The starting design is a nanobody that rests all three CDRs, and a little of its framework, against an acidic surface of a GAF domain-containing protein from Actinomycetota.

Target sequence: MLGLRRKRKDDVDAQVVLENLQRLEAVNATHLIGSEPRPEFDDLAEKASDALRAPMAFLSIVTADRTHLVGAAGLDGELEEVRQVACEESYCQHVVAFDDVLVVDNALADSLVADHPATADGVRAYLGVPIRKNGHTIGSFCVVDRKPRRWTDRNLATLEALAAQVTEAIG

Starting nanobody: QVQLVESGGGLVQAEGSLRLSCLVSGDLFSKHSAGWYRQAPGKQREFVARITGRGITYYADSVRGRFTISKDNSKKTLYLQMGSLQPEDTAVYYCRLGLFTDYWGQGTQVTVSS

Folding the sequences together gives this model.
Amino acid sequence: MLGLRRKRKDDVDAQVVLENLQRLEAVNATHLIGSEPRPEFDDLAEKASDALRAPMAFLSIVTADRTHLVGAAGLDGELEEVRQVACEESYCQHVVAFDDVLVVDNALADSLVADHPATADGVRAYLGVPIRKNGHTIGSFCVVDRKPRRWTDRNLATLEALAAQVTEAIG
Amino acid sequence: QVQLVESGGGLVQAEGSLRLSCLVSGDLFSKHSAGWYRQAPGKQREFVARITGRGITYYADSVRGRFTISKDNSKKTLYLQMGSLQPEDTAVYYCRLGLFTDYWGQGTQVTVSS
Repeated sequence: MLGLRRKRKDDVDAQVVLENLQRLEAVNATHLIGSEPRPEFDDLAEKASDALRAPMAFLSIVTADRTHLVGAAGLDGELEEVRQVACEESYCQHVVAFDDVLVVDNALADSLVADHPATADGVRAYLGVPIRKNGHTIGSFCVVDRKPRRWTDRNLATLEALAAQVTEAIG
Repeated sequence: QVQLVESGGGLVQAEGSLRLSCLVSGDLFSKHSAGWYRQAPGKQREFVARITGRGITYYADSVRGRFTISKDNSKKTLYLQMGSLQPEDTAVYYCRLGLFTDYWGQGTQVTVSS
């Protein structure tokens, strides 16, 4: 362990970032919240699910209190119908707050998320990259598994390439 | 080991009410979200309602305004208060602990007659 620990991620007040008015203006500028679903985002989520061999994938757009599943693969039941969760229920809030990749190989062993509600609800692995609009992080493009994973640099590069396509599609 | 036991189902007339209970064994009930699903004959299991560990609720559109989900952490019990019941609410109702888990109850039958 280095003598000085970097404190950027651990010191970020996520609620301050989520409530930032300029960020929320960027979210609103996407016109994705409350509009008709666009199948290309589901298609991109499915590509990520297939390419990373993960049972679930999402394009999450994060407001101050809600995470909207604007694109999704592997959903059933509630999430297919409702397509949103409270921000506290999703690791995607951390991607937004940190403006950085979040890599979780084993949620039960990860000090950031071991006690997180999503972990209690069965998430065990997560790889998510920031989605940006107008210089602000508006969400996360991510894959999720109910089993632990070893996310590789190749997995991340693949997800980042698909996230670039997501960003182009958002506009 | 987590066990979930539903009760409170039965036969009821249309426009009637029932309250379902789900008793959860184990120490993790308060941290999990918990929910109700239902399955009518020949159909896929569908979402009804979920409540998070902090009390945020979600409802399927078909039951919003008629059903109320709640939980009592001290009794380790999940409830579904069902009002204004209609024949299309007839199904086996299952409780579930967690959003992405395989902790399911064995189900309780609700039958709504016209």

None of these binders has been made or assayed, so every structure and binding effect is a prediction. Residues are numbered sequentially along each chain, without an antibody numbering scheme.

In CDR2, Arg50 forms salt bridges with target Glu78 and Glu89, Arg54 pairs with target Glu88, and Tyr58 lies against target Val85 and its neighbours. CDR1 hydrogen-bonds to target Ala120 and Asp121. From CDR3, Leu99 and Phe100 bond backbone to backbone with that same aspartate while their side chains cover nearby nonpolar surface. Framework Phe47 leans on target Gly77 and Glu78.

The first trial is R54N/L99Y. In the parent, meaning the best design so far, Arg54 has its salt bridge to target Glu88, and Leu99 touches target Leu79 and Asp121. The pair is predicted to be severely damaging and is dropped. No reliable bound arrangement emerges. Losing a complementary charge could be responsible, as could forcing a larger, more polar ring into the leucine's place.

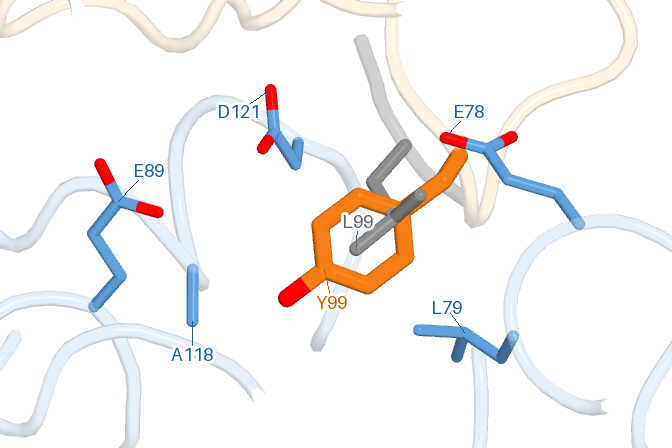
L99Y is shown with the old side chain in gray, the new one in orange, and target residues including Leu79 and Asp121 in blue. Here and below, any dashes link polar atoms that lie close in one sampled model; the discussion ignores those that don't recur across predictions.

Y59R changes a CDR2 tyrosine that has no consistent contact with the target. Predicted binding is weaker, and the tyrosine stays. The variant cannot be placed with confidence, so contacts offer no explanation. Tyr59 may support the nanobody's own structure, and an extra positive charge does not automatically suit an acidic target.

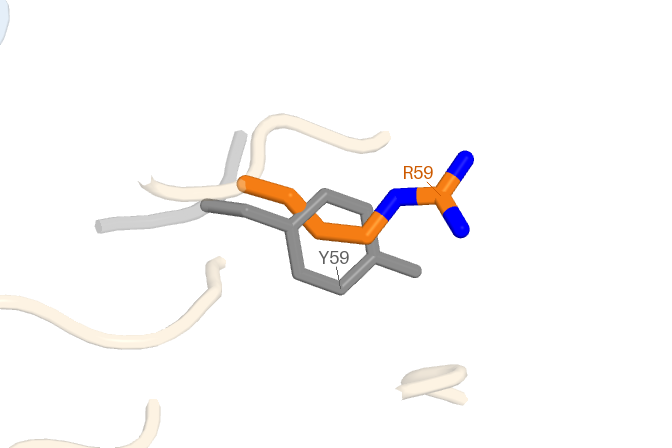
Y59R is shown with no target residue near enough to draw.

S33G/F100L alters both CDR1 and CDR3. Ser33 hydrogen-bonds to target Asp121, while Phe100 bonds to that residue's backbone and sits among target Met56, Leu79, Gly122, Val123 and Arg146. Together the edits are expected to reduce affinity sharply, and the parent stands. Again there is no dependable pose. Glycine removes a hydroxyl and loosens the backbone, and leucine covers less surface than phenylalanine, but this trial cannot apportion the loss.

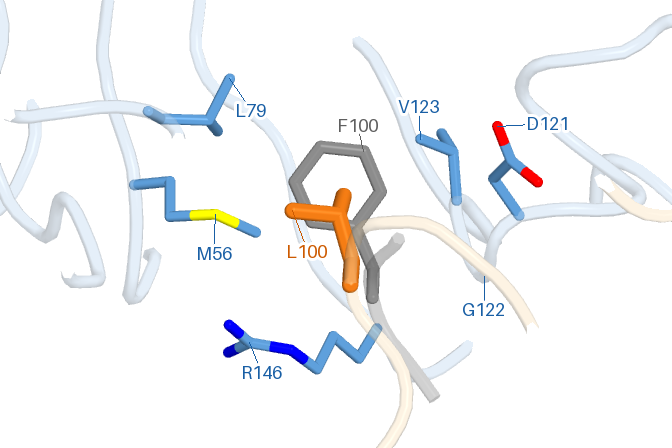
F100L is shown among target Met56, Leu79, Asp121, Gly122, Val123 and Arg146.

Next, G53P puts a ring on a CDR2 glycine that makes no lasting target contact. This edit is predicted to be advantageous, and the variant becomes the parent. The proline has no steady contact either, but neighbouring Arg54 now packs against target Glu88. The likely benefit is conformational: proline restricts the backbone and may hold the loop in a shape that fits.

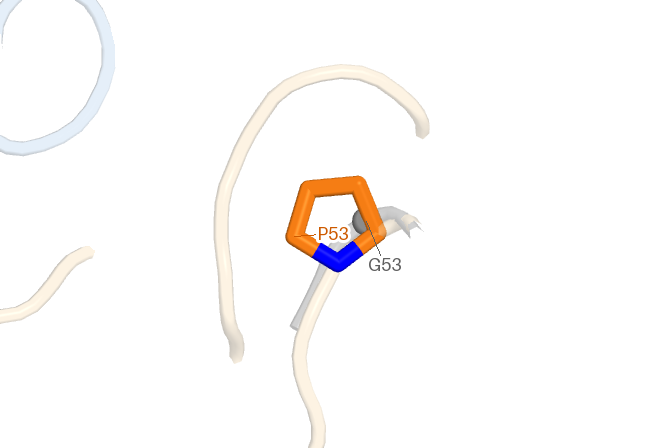
G53P appears alone, with the target too distant to be drawn.

I56V/Y58F trims two CDR2 side chains. Ile56 only grazes target Arg66, Ala86 and Glu88. Tyr58 rests on target Val85 and Glu89 and hydrogen-bonds to Arg66, Glu89 and the Ala86 backbone. Predicted binding is much weaker, so the parent is unchanged. Val56 meets target Ala86, and Phe58 lies along target Arg66 and Gln84 to Ala86. Elsewhere, CDR1 gives up its hydrogen bonds to target Ala120 and Asp121, although His32 now rests on the alanine. Binder Ser33 bonds to target Glu89, and binder Tyr37 to target Glu78. These gains may not repay the lost bonds in this setting, though neither edit can be blamed alone.

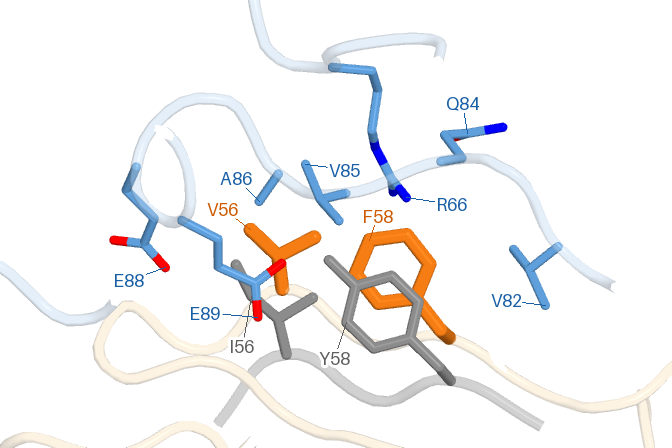
I56V/Y58F is shown beside target Arg66, Gln84, Val85, Ala86, Glu88 and Glu89.

T52S/Y58F removes the same tyrosine hydroxyl and also shortens Thr52, which just brushes target Glu89. The combination is expected to enhance affinity, and both edits are carried forward. Ser52 hydrogen-bonds to target Glu88 and fits against Glu88 and Glu89, while Phe58 covers the target strand from Gln84 to Ala86. Binder His32, Ser33 and Tyr37 rearrange just as in the previous trial, so that rearrangement cannot explain the opposite result. The difference lies in having serine at 52 and keeping isoleucine at 56. Plausibly, shedding threonine's methyl group helps the hydroxyl settle against the glutamates.

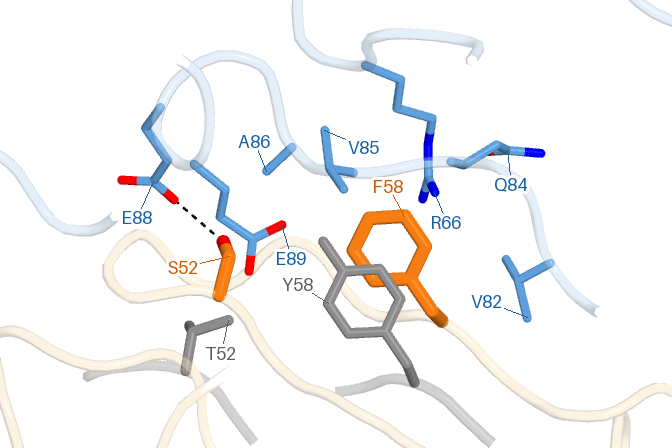
T52S/Y58F is shown with target Gln84, Val85, Ala86, Glu88 and Glu89.

T57E introduces an acid where the binder's backbone hydrogen-bonds to target Arg66. The edit is predicted to be tolerated, without a gain, and Thr57 remains. Glu57 keeps the backbone bond and forms no salt bridge with the arginine, which suggests that the main chain does the work here.

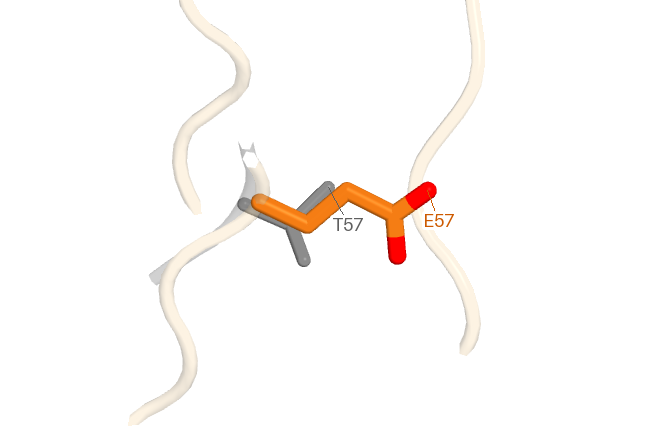
T57E is shown without target residues, none being within drawing range.

In H32L/F100L, leucines replace His32, which rests on target Ala120, and Phe100, which now contacts target Met56, Leu79 and Asp121. Predicted binding is stronger, making this the new parent. Leu32 spans target Ala120 and Asp121. Leu100 loses target Leu79 but keeps Met56 and Asp121, and its backbone gains a bond to target Arg146. Binder Pro53 also reaches target Glu89. The leucines may let the loops seat more closely, although their contributions are not separated. Since F100L also appeared in the damaging pair with S33G, that earlier loss probably reflects the glycine or the different background.

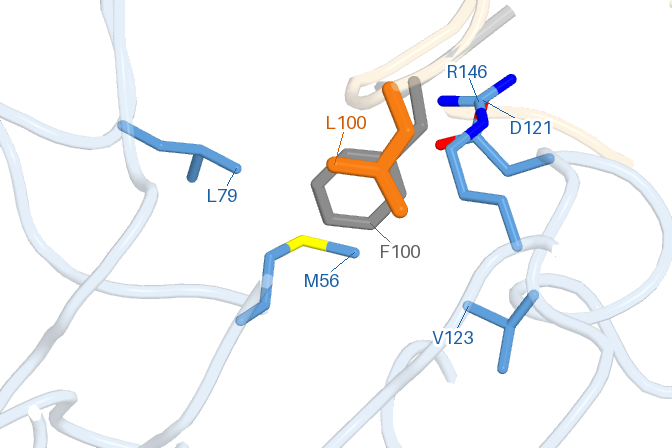
F100L is shown facing target Met56, Leu79, Asp121, Val123 and Arg146.

G98A adds a methyl group to a CDR3 glycine in glancing contact with target Asp121. It is predicted to be harmless but no improvement, and is not kept. Ala98 remains at the margin of the aspartate, while binder Leu99 picks up target Glu89. There seems to be room for a small side chain.

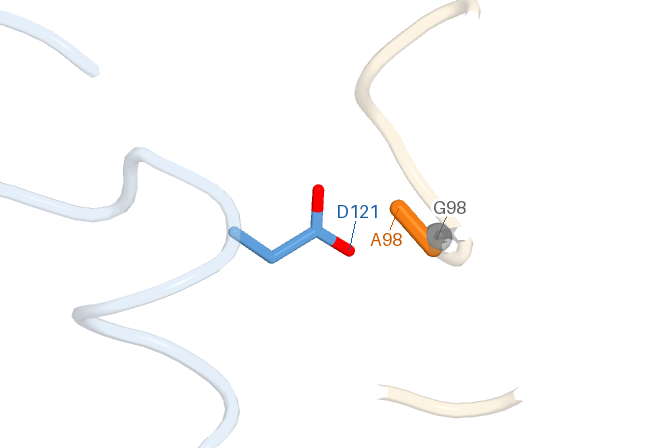
G98A is shown next to target Asp121.

R50K/I56P returns to CDR2. Arg50 bridges target Glu78 and Glu89 and bonds to the Gln84 backbone, and Ile56 by now lies against target Asp65, Arg66 and Ala86. These edits are predicted to be harmful and are discarded. Lys50 retains the backbone bond but neither salt bridge, and Pro56 touches only target Ala86. Framework Phe47 trades target Glu78 for Glu81, which also ends up near the like charge of binder Glu46. Lysine probably cannot span the carboxylates as arginine's broad guanidinium does, though proline's reduced packing may contribute.

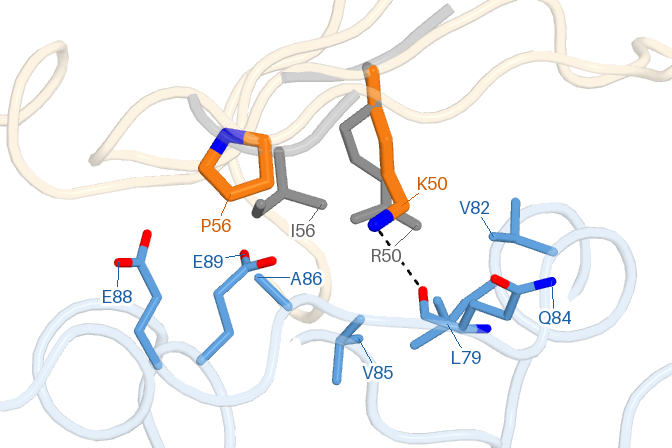
R50K/I56P is shown with target residues including Gln84, Ala86, Glu88 and Glu89.

T101S edits a CDR3 threonine that hydrogen-bonds to target Asp121 and Arg146. Predicted binding is essentially unchanged, and the parent is retained. Ser101 loses the arginine but bonds further to the aspartate, which may be an even exchange.

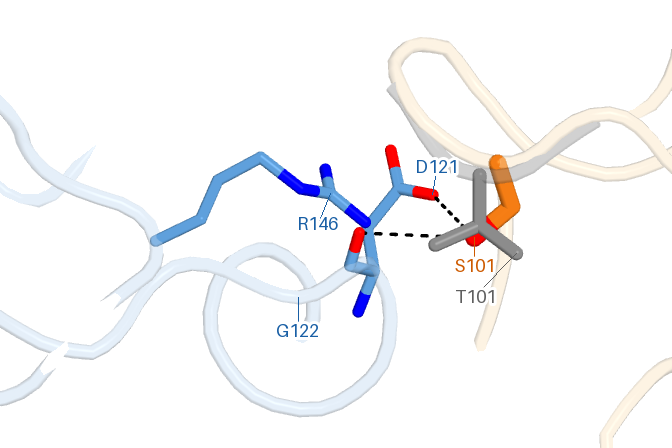
T101S is shown with target Asp121, Gly122 and Arg146.

T101Q places a longer polar side chain at the same site beside target Asp121 and Arg146. This too is predicted to be neutral, so threonine stays. Gln101 bonds to the target's Ala120 backbone and lies against Asp121, with no bond to Arg146. Its own backbone still holds the aspartate, perhaps the interaction that matters most here.

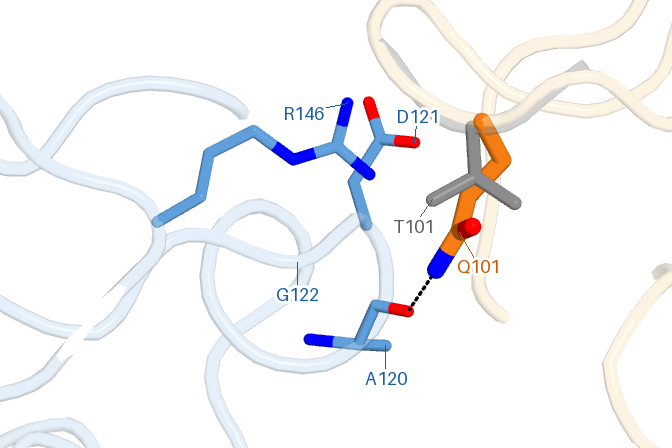
T101Q is shown near target Ala120, Asp121, Gly122 and Arg146.

G98H/L99M changes adjacent CDR3 residues. Gly98 skims target Asp121, while Leu99 contacts target Val85 and bonds through its backbone to Asp121. A large drop in affinity is expected, and neither edit is adopted. Both new residues make only faint contact, the backbone bond from position 99 disappears, and binder Leu100 and Pro53 lose target Met56 and Glu89, respectively. Histidine may be too bulky where alanine fitted, or flexible methionine may anchor the loop less well than leucine.

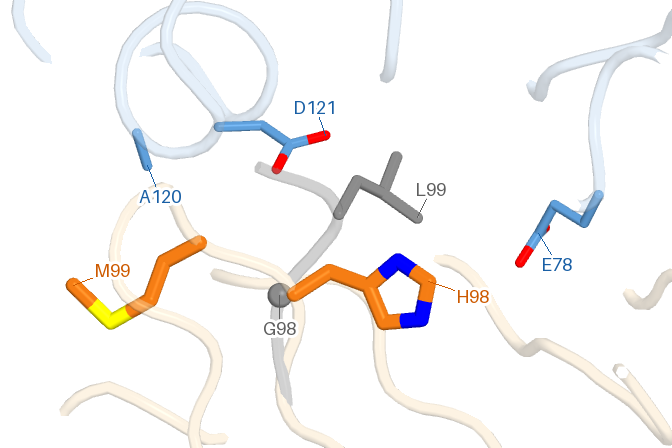
G98H/L99M is shown with target Glu78, Ala120 and Asp121, the old binder superimposed on the new pose.

S52T/L100S restores threonine where Ser52 engages target Glu88 and Glu89, and puts a small polar residue where Leu100 covers target Met56 and Asp121. The result is predicted to be very harmful and is set aside. The pose shifts. Ser100 still bonds to target Asp121 but leaves Met56 and Arg146, while binder Pro53 comes off both glutamates and Ile56 off target Asp65. Thr52 keeps the serine's contacts, so lost hydrophobic packing at 100 is a tempting explanation, although the extra methyl could also disturb CDR2.

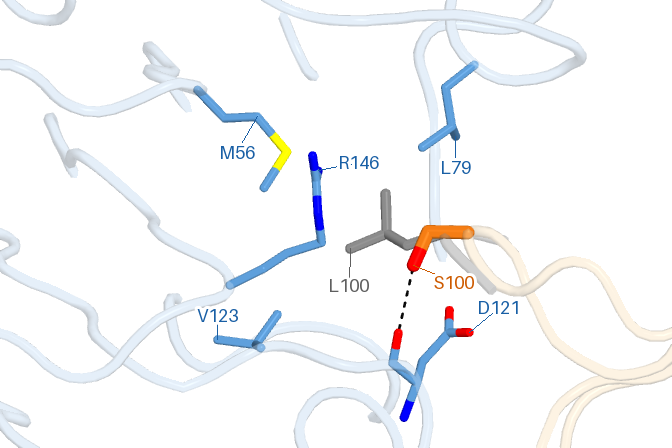
L100S is shown amid target Met56, Leu79, Asp121, Val123 and Arg146.

S52F on its own replaces the serine that bonds to target Glu88 and touches Glu89. Predicted binding is far weaker, and Ser52 is kept. The ring finds target Val85, Ala86 and Glu89 but cannot supply the hydrogen bond. Binder Ser33 loses its bond to target Glu89, Arg50 its bond to target Gln84, and Pro53 its contact with target Pro117. Although binder Phe58 and Leu99 gain packing, the bulky ring apparently disrupts a polar network that is worth more.

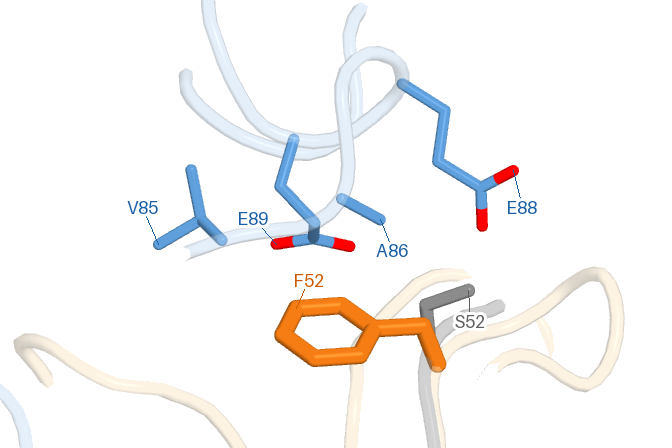
S52F is shown against target Val85, Ala86, Glu88 and Glu89.

F58V/T101W shrinks the ring lying on target Gln84 to Ala86 and enlarges the threonine bonded to target Asp121 and Arg146. This pairing is predicted to be strongly damaging, leaving the parent in place. Val58 scarcely reaches the target, and binder Ile56 loses target Asp65. Trp101 contacts target Asp121 but no longer bonds through its own backbone. Uncovering the strand is a likely cost, and the large indole may add another.

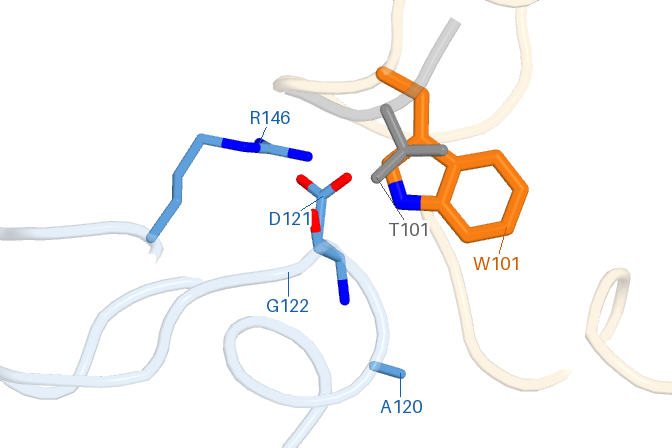
T101W is shown beside target Ala120, Asp121, Gly122 and Arg146.

K31Y/G98Y substitutes tyrosines for Lys31, which leans on target Ala120, and Gly98, at the edge of target Asp121. The edits are expected to reduce affinity greatly and are not taken forward. No trustworthy pose is available to inspect. Crowding at 98 would agree with the histidine trial, but neither trial isolates that position.

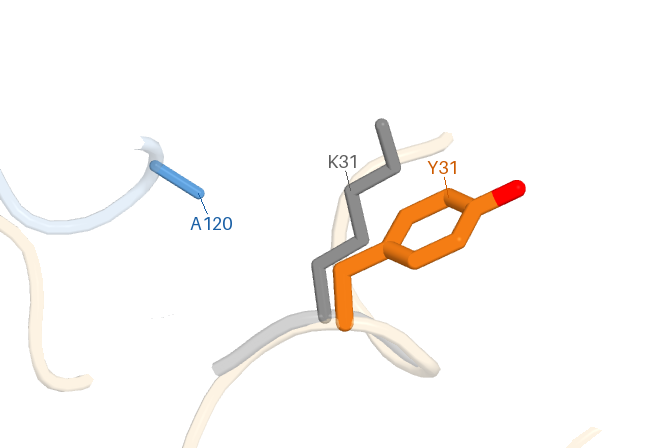
K31Y is shown near target Ala120, with the variant overlaid on the parent's pose.

I56V/T101I shortens the isoleucine touching target Asp65, Arg66 and Ala86, and removes the hydroxyl from the threonine bonded to target Asp121 and Arg146. The pair is predicted to be tolerated, with no advantage over the parent, which stays. Val56 keeps target Arg66 and Ala86, and Ile101 rests on target Asp121 with its backbone bond intact. Valine therefore seems acceptable here, implying that the earlier I56V/Y58F loss depended on its context.

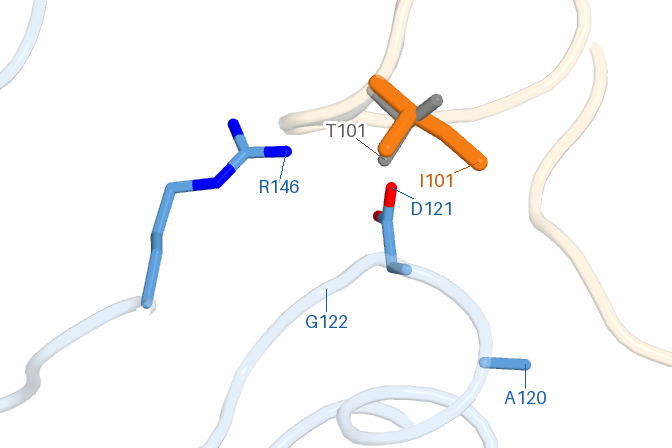
T101I is shown alongside target Ala120, Asp121, Gly122 and Arg146.

The best design overall carries H32L/T52S/G53P/Y58F/F100L. Its predicted binding is much stronger than that of the starting nanobody, and its interface is modelled with confidence.

Final nanobody: QVQLVESGGGLVQAEGSLRLSCLVSGDLFSKLSAGWYRQAPGKQREFVARISPRGITFYADSVRGRFTISKDNSKKTLYLQMGSLQPEDTAVYYCRLGLLTDYWGQGTQVTVSS

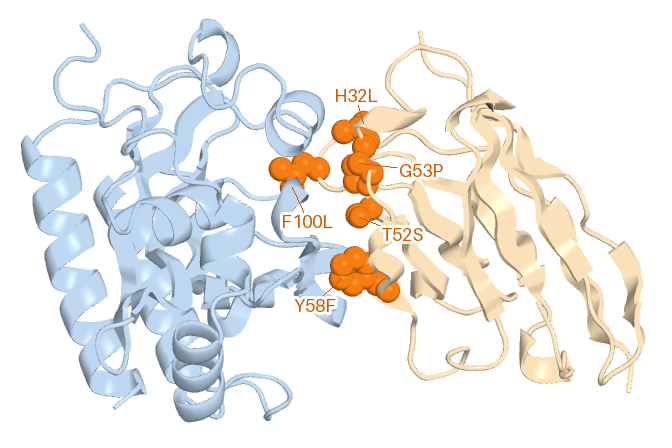
The whole final complex is shown with the target in pale blue, the binder in pale orange, and side chains that differ from the start as orange spheres.

For this target, the predictions favor a binder that meets the glutamates with arginines and hydroxyl groups. Binder Arg50 spans target Glu78 and Glu89, Arg54 pairs with target Glu88, and binder Ser33, Tyr37 and Ser52 complete the network, with Pro53 probably steadying CDR2. Beside that polar patch, they favor a phenyl ring at binder position 58 over the target's Gln84 to Ala86 strand, and a branched aliphatic residue at binder position 56.

Around target Ala120 and Asp121, the preferred design has leucines at binder positions 32, 99 and 100, the last reaching target Met56, and a CDR3 backbone positioned to bond to the aspartate. Binder position 57 accepts glutamate, and 101 accepts serine, glutamine or isoleucine. The predictions argue directly against a bulky ring at 52 and arginine at 59. Less certainly, because the edits came in pairs, they discourage replacing the arginines at 50 and 54 or the leucine at 99, stripping down the side chains at 33, 58 or 100, and putting large rings at 98 or 101.